The binder covered a mostly helical face of a RelE/ParE family toxin from an unclassified Caulobacter, part of a type II toxin-antitoxin system. This surface mixed exposed hydrophobic side chains with acidic ones and was bordered by a strand. The binder was a 121-residue nanobody, numbered here sequentially along its chain. Every structure and outcome below came from computational prediction, and no binding was measured.

Target sequence: MSFTVSVSARAQTDVRRLDVQLSAHSPRAAARLGLLLENALDSLVEAPMRGRLVGRTAREINIPFGRSGYIIRYRVSGRRVIVTRIWHGLEDREP

Starting nanobody: QVQLVESGGGLVQAGGSLRLSCAASGRTSSIKRMGWFRQAPGKEREFVAVVSVRLGLTDYAHSVKGRFTISRDNAKNTVYLQMNSLKPEDTAVYYCAVELRGGPRGVFAYWGQGTQVTVSS

This is the structural model for those sequences.
Amino acid sequence: MSFTVSVSARAQTDVRRLDVQLSAHSPRAAARLGLLLENALDSLVEAPMRGRLVGRTAREINIPFGRSGYIIRYRVSGRRVIVTRIWHGLEDREP
Amino acid sequence: QVQLVESGGGLVQAGGSLRLSCAASGRTSSIKRMGWFRQAPGKEREFVAVVSVRLGLTDYAHSVKGRFTISRDNAKNTVYLQMNSLKPEDTAVYYCAVELRGGPRGVFAYWGQGTQVTVSS
């Protein structure tokens, strides 16, 4: 059973910010993050309920990366998965 | 099966601008990245630019960075290449290509027929 996975405009903005921040430090690390994000999203196509429930329909998965990693917040509605936010694990997380 | 149709090529003076388009049809839900490659006569095909479908992340060949911009219209499965500050060295056939989910990394499985870009001095 497959779900469709989309990334909201807000989450795409999150991705660009994270990519710029990491690329300034290490372009190689930024490329690795992009790969890890794509792999994590692919995992949600087949297993969207794997993430920890953090609200009524919101879920989160962690992507290990160094000491803190990254967090993908998403929600599941019917057969659709919508990624709503992506943060570095040490960031203040705004709704 | 994915079909790709390029448009927007032509003749332009050095320093000018041109915008290429590539429309994808068929099984477009399988597309991971859409990109542009080019081939000048007597040279190997070279990477120009790519954008990821879900994340919107872009990458560029060093030779075009700062001059070319790749963008995408998700609703229409169309990718664009805005080419500014064109140089005679940019003269080539430009090909649209797609990388599929589940395929080998960096291997572009489907290609358009190409559109000629000629930059004159």

Each mutant was built on, and compared with, the best design so far, called the working design. All edits were in the binder.

The first mutant was K32Y+R54F. K32 in CDR1 lay against target E38, while R54 in CDR2 formed salt bridges to target E38 and D42, touched L41 and hydrogen-bonded to Q12 and E38. Predicted binding was about the same, and the starting design stayed. Y32 met target L35 and E38, and F54 covered V5, E38, L41 and D42, so aromatic packing may have offset the lost charge pairing.

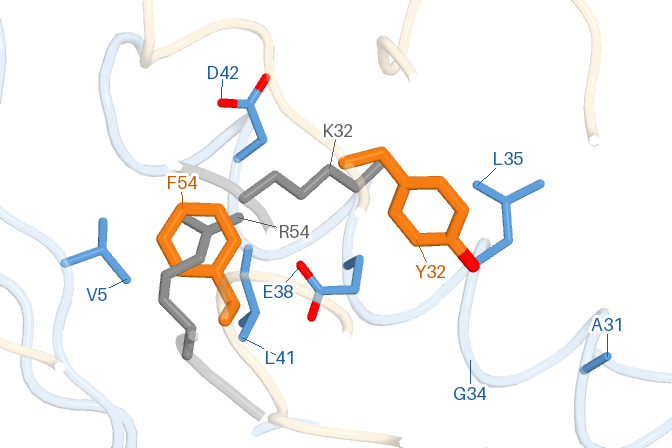
R54F and K32Y near target V5, L35, E38, L41 and D42, with old side chains gray, new ones orange and target residues blue. In every panel, a dashed line is a polar contact in that particular model; some don't hold up in repeat predictions, and the text doesn't count them.

L57E+R105H changed a CDR2 leucine resting on target V15 and D19 and a CDR3 arginine grazing target L35. It was predicted to bind more weakly and was dropped. H105 settled against L35, but E57 put a negative charge beside target D19, a likely source of repulsion.

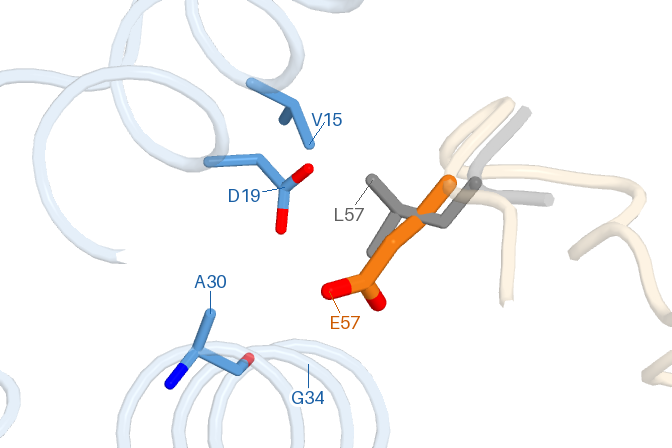
L57E near target V15 and D19.

K32R+R105P replaced the lysine on target E38 and the arginine at the edge of target L35. Tighter binding was predicted, making this the working design. R32 stayed on E38, P105 packed against L35, and binder S52 gained a hydrogen bond to E38. Proline plausibly suited the hydrophobic leucine, though neither edit was tested alone.

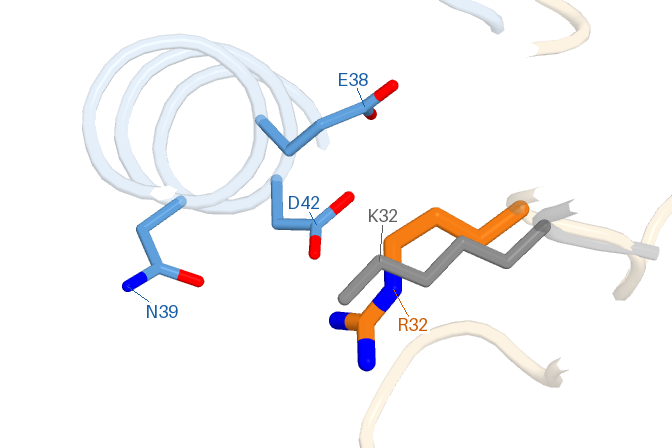
K32R near target E38, N39 and D42.

R32T+R101S altered the arginine on target E38 and a CDR3 arginine then paired with target D42. The mutant was predicted to bind much more weakly and was discarded. S101 hydrogen-bonded to D42, T32 only skimmed the surface, and binder R54 lost its salt bridge to E38. Short neutral residues probably served this acidic patch poorly.

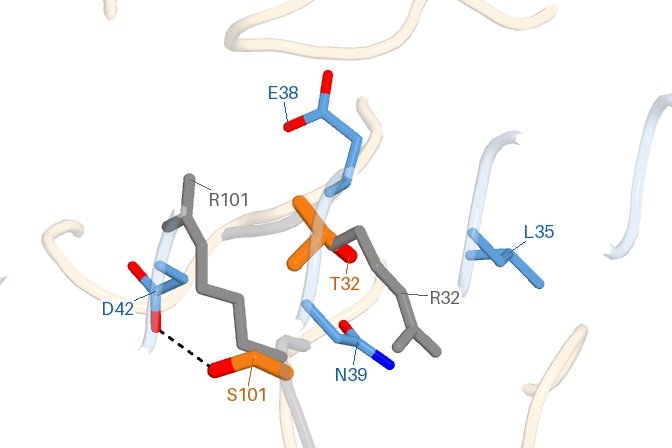
R101S and R32T near target L35, E38, N39 and D42, with the old binder overlaid on the new pose.

G102H added a side chain at a CDR3 position with no lasting target contact. Predicted binding hardly changed, and the edit was not kept. H102 merely brushed target D42, apparently too lightly to matter.

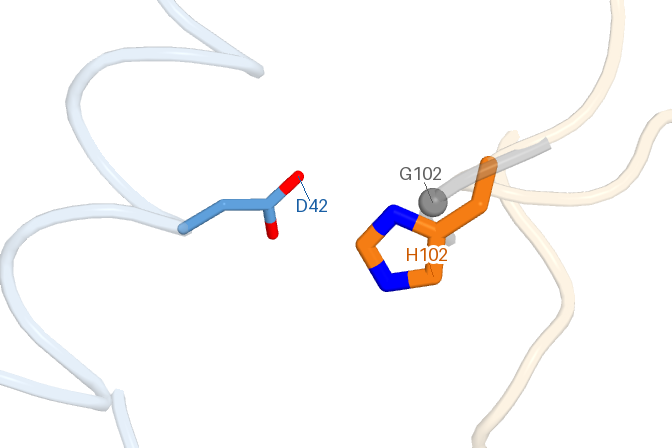
G102H near target D42.

R54I+L55K changed the arginine spanning target E38 and D42 and the CDR2 leucine lying on target V15, L37 and E38. Far weaker binding was predicted, and the mutant was set aside with no reliable pose. Lost salt bridges and a charge placed among hydrophobic residues could both have contributed.

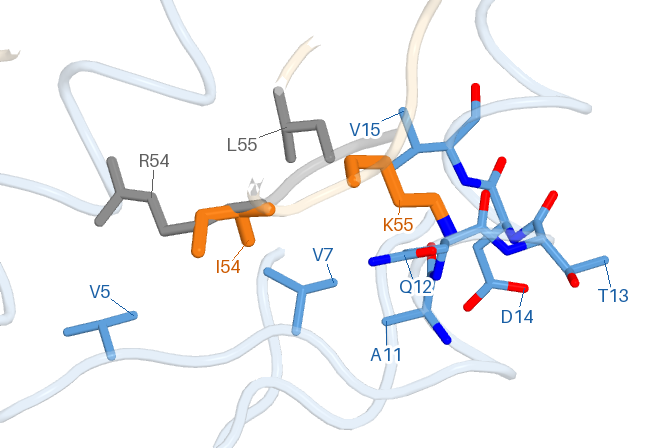
R54I and L55K near target V5, V7, Q12 and V15, overlaid on the working design's pose.

R32H+R54D+R101Q+G102K replaced the arginines facing target E38 and D42, along with the non-contacting glycine. This combination was predicted to bind much more weakly and was rejected. It could not be placed with confidence, perhaps because it removed positive charges and pointed an aspartate at the target's acids.

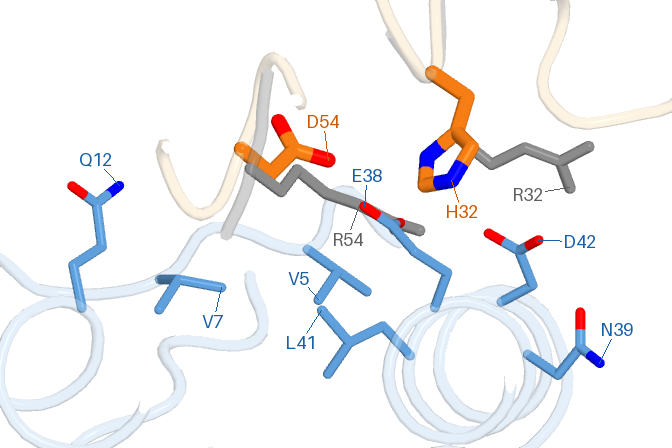
R54D and R32H near target Q12, E38, L41 and D42, overlaid on the working design's pose.

S52V+L55K+G56L+L57F reworked CDR2, where S52 hydrogen-bonded to target E38, both leucines touched target V15, and G56 made no regular contact. The prediction was for far weaker binding, so nothing was retained. No dependable pose emerged, and although L55K was again present, no single edit could be blamed.

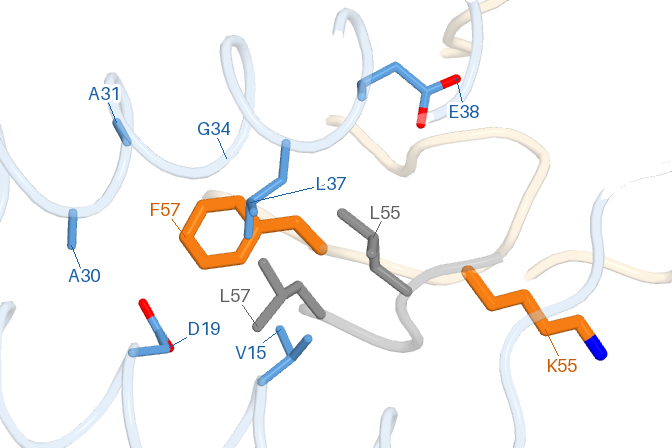
L57F and L55K near target V15, D19, L37 and E38.

L57G+P105I changed the leucine on target V15 and D19 and the proline on target L35. It was predicted to bind much more weakly and was dropped. I105 still touched L35, but G57 left the interface, binder L55 lost V15, and binder R101 lost D42. Uncovering V15 may have loosened the surrounding contacts.

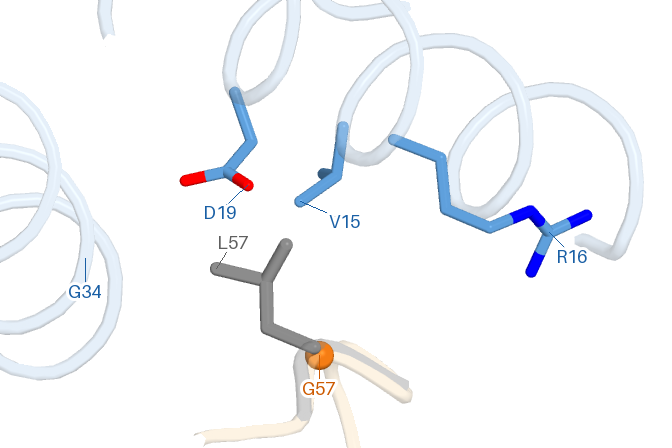
L57G near target V15, R16 and D19.

R54I alone replaced the arginine that reached target Q12, E38, L41 and D42. Much weaker binding was predicted, with no trustworthy pose, and the edit was discarded. Phenylalanine had been tolerated here alongside K32Y, so isoleucine probably lacked both arginine's charged reach and a ring's broad surface.

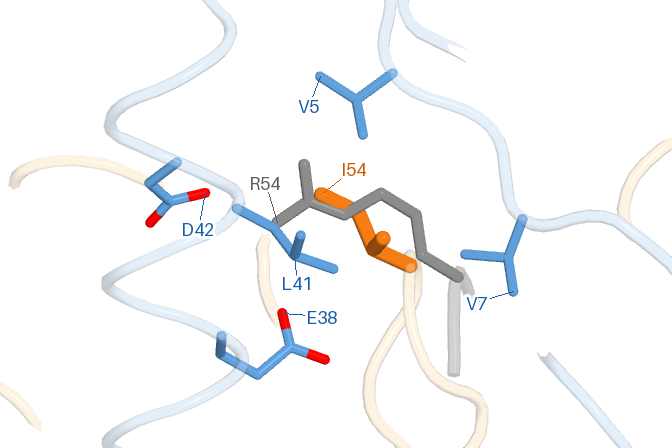
R54I near target V5, V7, E38, L41 and D42.

R54W+G102H changed the same arginine and the glycine that stood clear of the target. The pair was predicted to bind more tightly and became the working design. W54 spread across target V5, V7, L41, D42 and V45 and hydrogen-bonded to the V5 backbone, while H102 grazed D42. Binder S52, R101 and P105 lost contacts. Since G102H alone had done little, the tryptophan's hydrophobic coverage was the likelier cause.

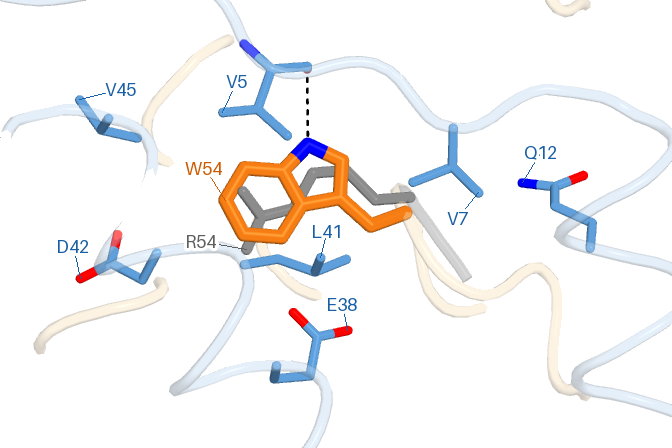
R54W near target V5, V7, L41, D42 and V45.

S52W enlarged a serine that by then only brushed target E38. Predicted binding tightened, and the edit was carried forward. W52 lay across target G34, L35 and E38, while binder R32 and P105 both came onto L35. The ring probably fitted because G34, lacking a side chain, left room on the helix.

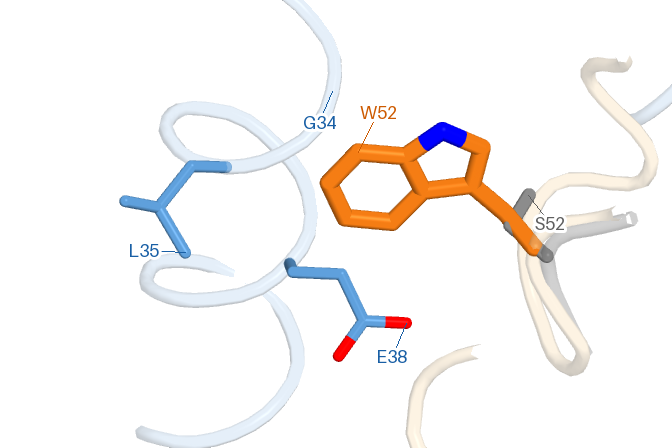
S52W near target G34, L35 and E38.

G56R replaced a glycine in faint contact with target Q12. It was predicted to bind far more weakly and was rejected. R56 formed salt bridges with target E38 and D42, but in a different binding pose. Those pairings apparently did not make up for the original arrangement.

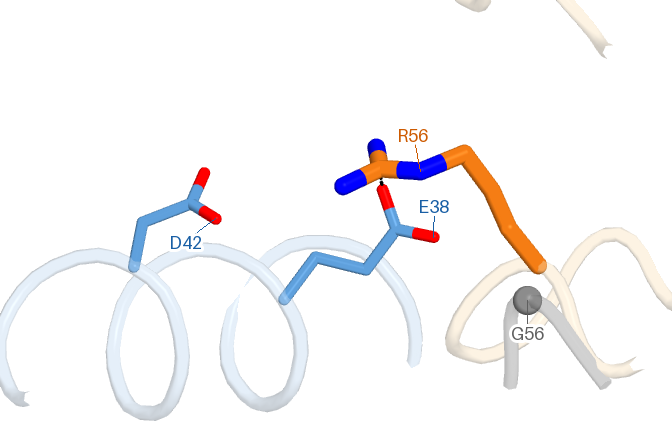
G56R near target E38 and D42, with the old binder overlaid on the new pose.

R32Q changed the arginine lying against target L35 and E38. Weaker binding was predicted, so arginine stayed. Q32 hydrogen-bonded to E38, but binder W52 slipped off G34 and L35, and binder W54 off E38. Arginine's length or charge may have helped seat the tryptophans.

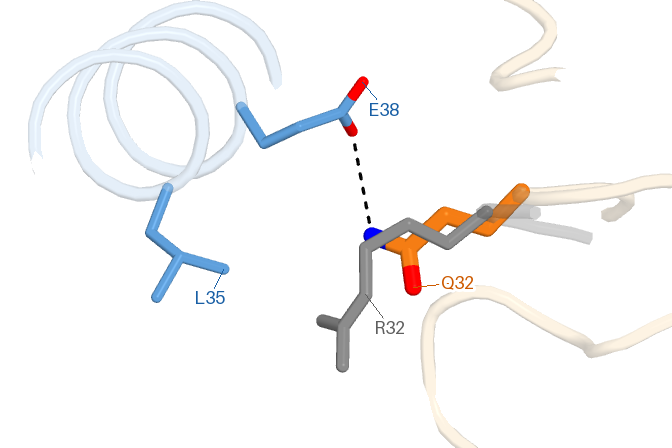
R32Q near target L35 and E38.

R32Y+L57N replaced that arginine and the leucine now touching target V15, R16 and D19. The mutant was predicted to bind much more weakly, had no convincing pose and was dropped. Tyrosine at position 32 had been tolerated in the first mutant, which tentatively pointed to the loss of leucine on V15.

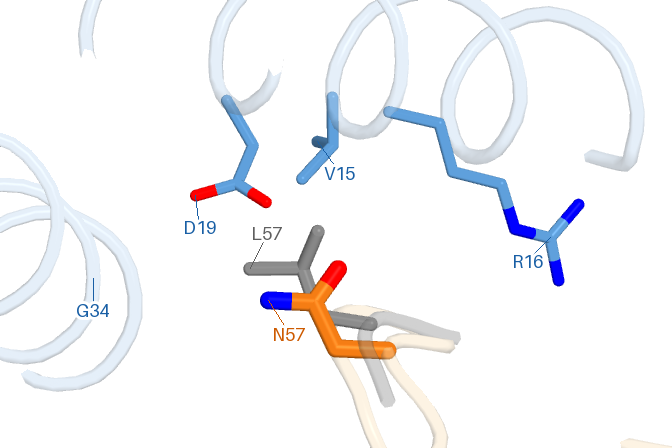
L57N near target V15, R16 and D19.

W54D+L55V+R101D+P105A altered the tryptophan by the target's strand, the leucine on target V15 and L37, the arginine now paired with target E38, and the proline on target L35. Far weaker binding was predicted, and all were discarded. The complex could not be modelled reliably, plausibly because hydrophobic side chains shrank while new acids faced an acidic surface.

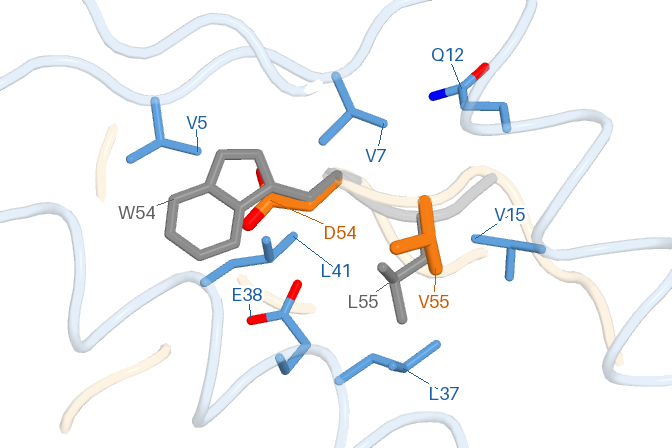
W54D and L55V near target V7, V15, L37, E38 and L41, overlaid on the working design's pose.

W54R+F108W changed the tryptophan covering target V5, V7 and L41 and a CDR3 phenylalanine away from the interface. It was predicted to bind about as tightly, leaving the working design unchanged. R54 restored the salt bridges to target E38 and D42, and W108 stayed clear of the target. Charge pairing and aromatic packing seemed roughly interchangeable here.

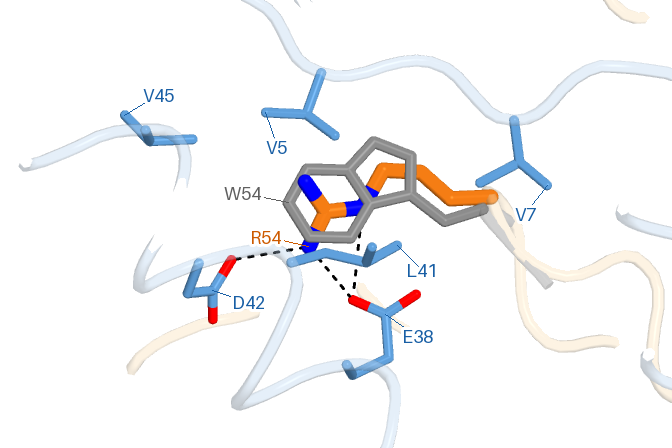
W54R near target V5, V7, E38, L41 and D42.

R32Y+V53I+L55Y+L57I changed the arginine on target L35 and E38, a CDR2 valine grazing target Q12, and both leucines over target V15. Binding was predicted to be much weaker, and the mutant was set aside. The pose changed, with Y32 moving to target R16 and D19, Y55 hydrogen-bonding to D19, and I57 reaching V7. The altered shapes may no longer have fitted the original site.

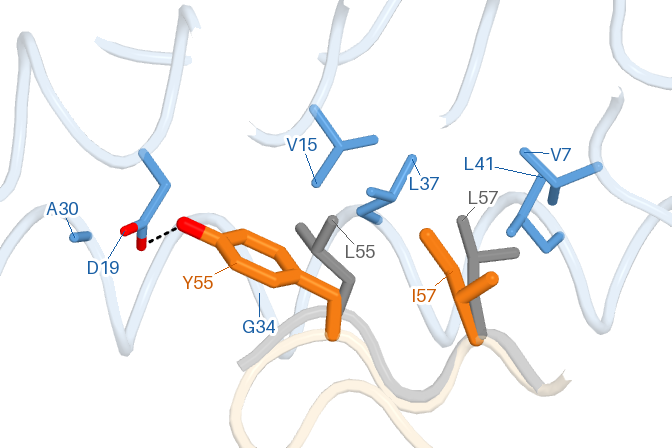
L55Y and L57I near target V7, V15, D19 and L37, with the old binder overlaid on the new pose.

W54R+G56N+T58P+G103R changed the tryptophan by the target's strand, the glycine skimming target Q12, and non-contacting residues in CDR2 and CDR3. This mutant was predicted to bind more tightly and was adopted. R54 paired with target E38 and D42 and touched V7 and L41. N56 lay on target Q12 and made a backbone hydrogen bond with R16, P58 rested on R16, and R103 stayed off the target. The added contacts around R16 may have helped, though no edit was isolated.

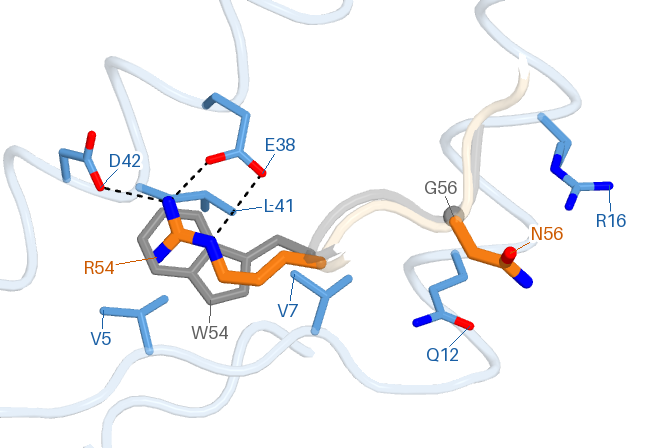
W54R and G56N near target V7, Q12, R16, E38, L41 and D42.

That mutant was the best overall, with a confidently modelled interface and far tighter predicted binding than the start. Its net edits were K32R+S52W+G56N+T58P+G102H+G103R+R105P.

Final nanobody: QVQLVESGGGLVQAGGSLRLSCAASGRTSSIRRMGWFRQAPGKEREFVAVVWVRLNLPDYAHSVKGRFTISRDNAKNTVYLQMNSLKPEDTAVYYCAVELRHRPPGVFAYWGQGTQVTVSS

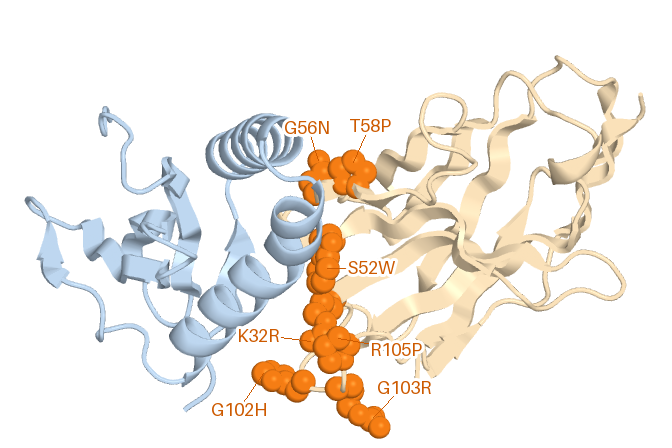
The final complex, with the target pale blue, the binder pale orange and side chains differing from the start as orange spheres.

The predictions favored an interface carried mainly by CDR2. Binder position 54 needed a large side chain, either arginine to pair with target E38 and D42 or an aromatic ring to cover V5 and L41. Tryptophan at binder position 52 suited target G34 and L35, and leucines at 55 and 57 suited the patch around target V15 and L37. Binder arginines at 32 and 101 faced the target's acids, while the best design's N56, P58 and P105 covered target Q12, R16 and L35 at the edges. The predictions disfavored acidic residues near target D19, E38 or D42, isoleucine at binder position 54, glutamine at 32 and arginine at 56. Every mutant that replaced binder L55 or L57 was also predicted to bind more weakly, although each carried other edits too.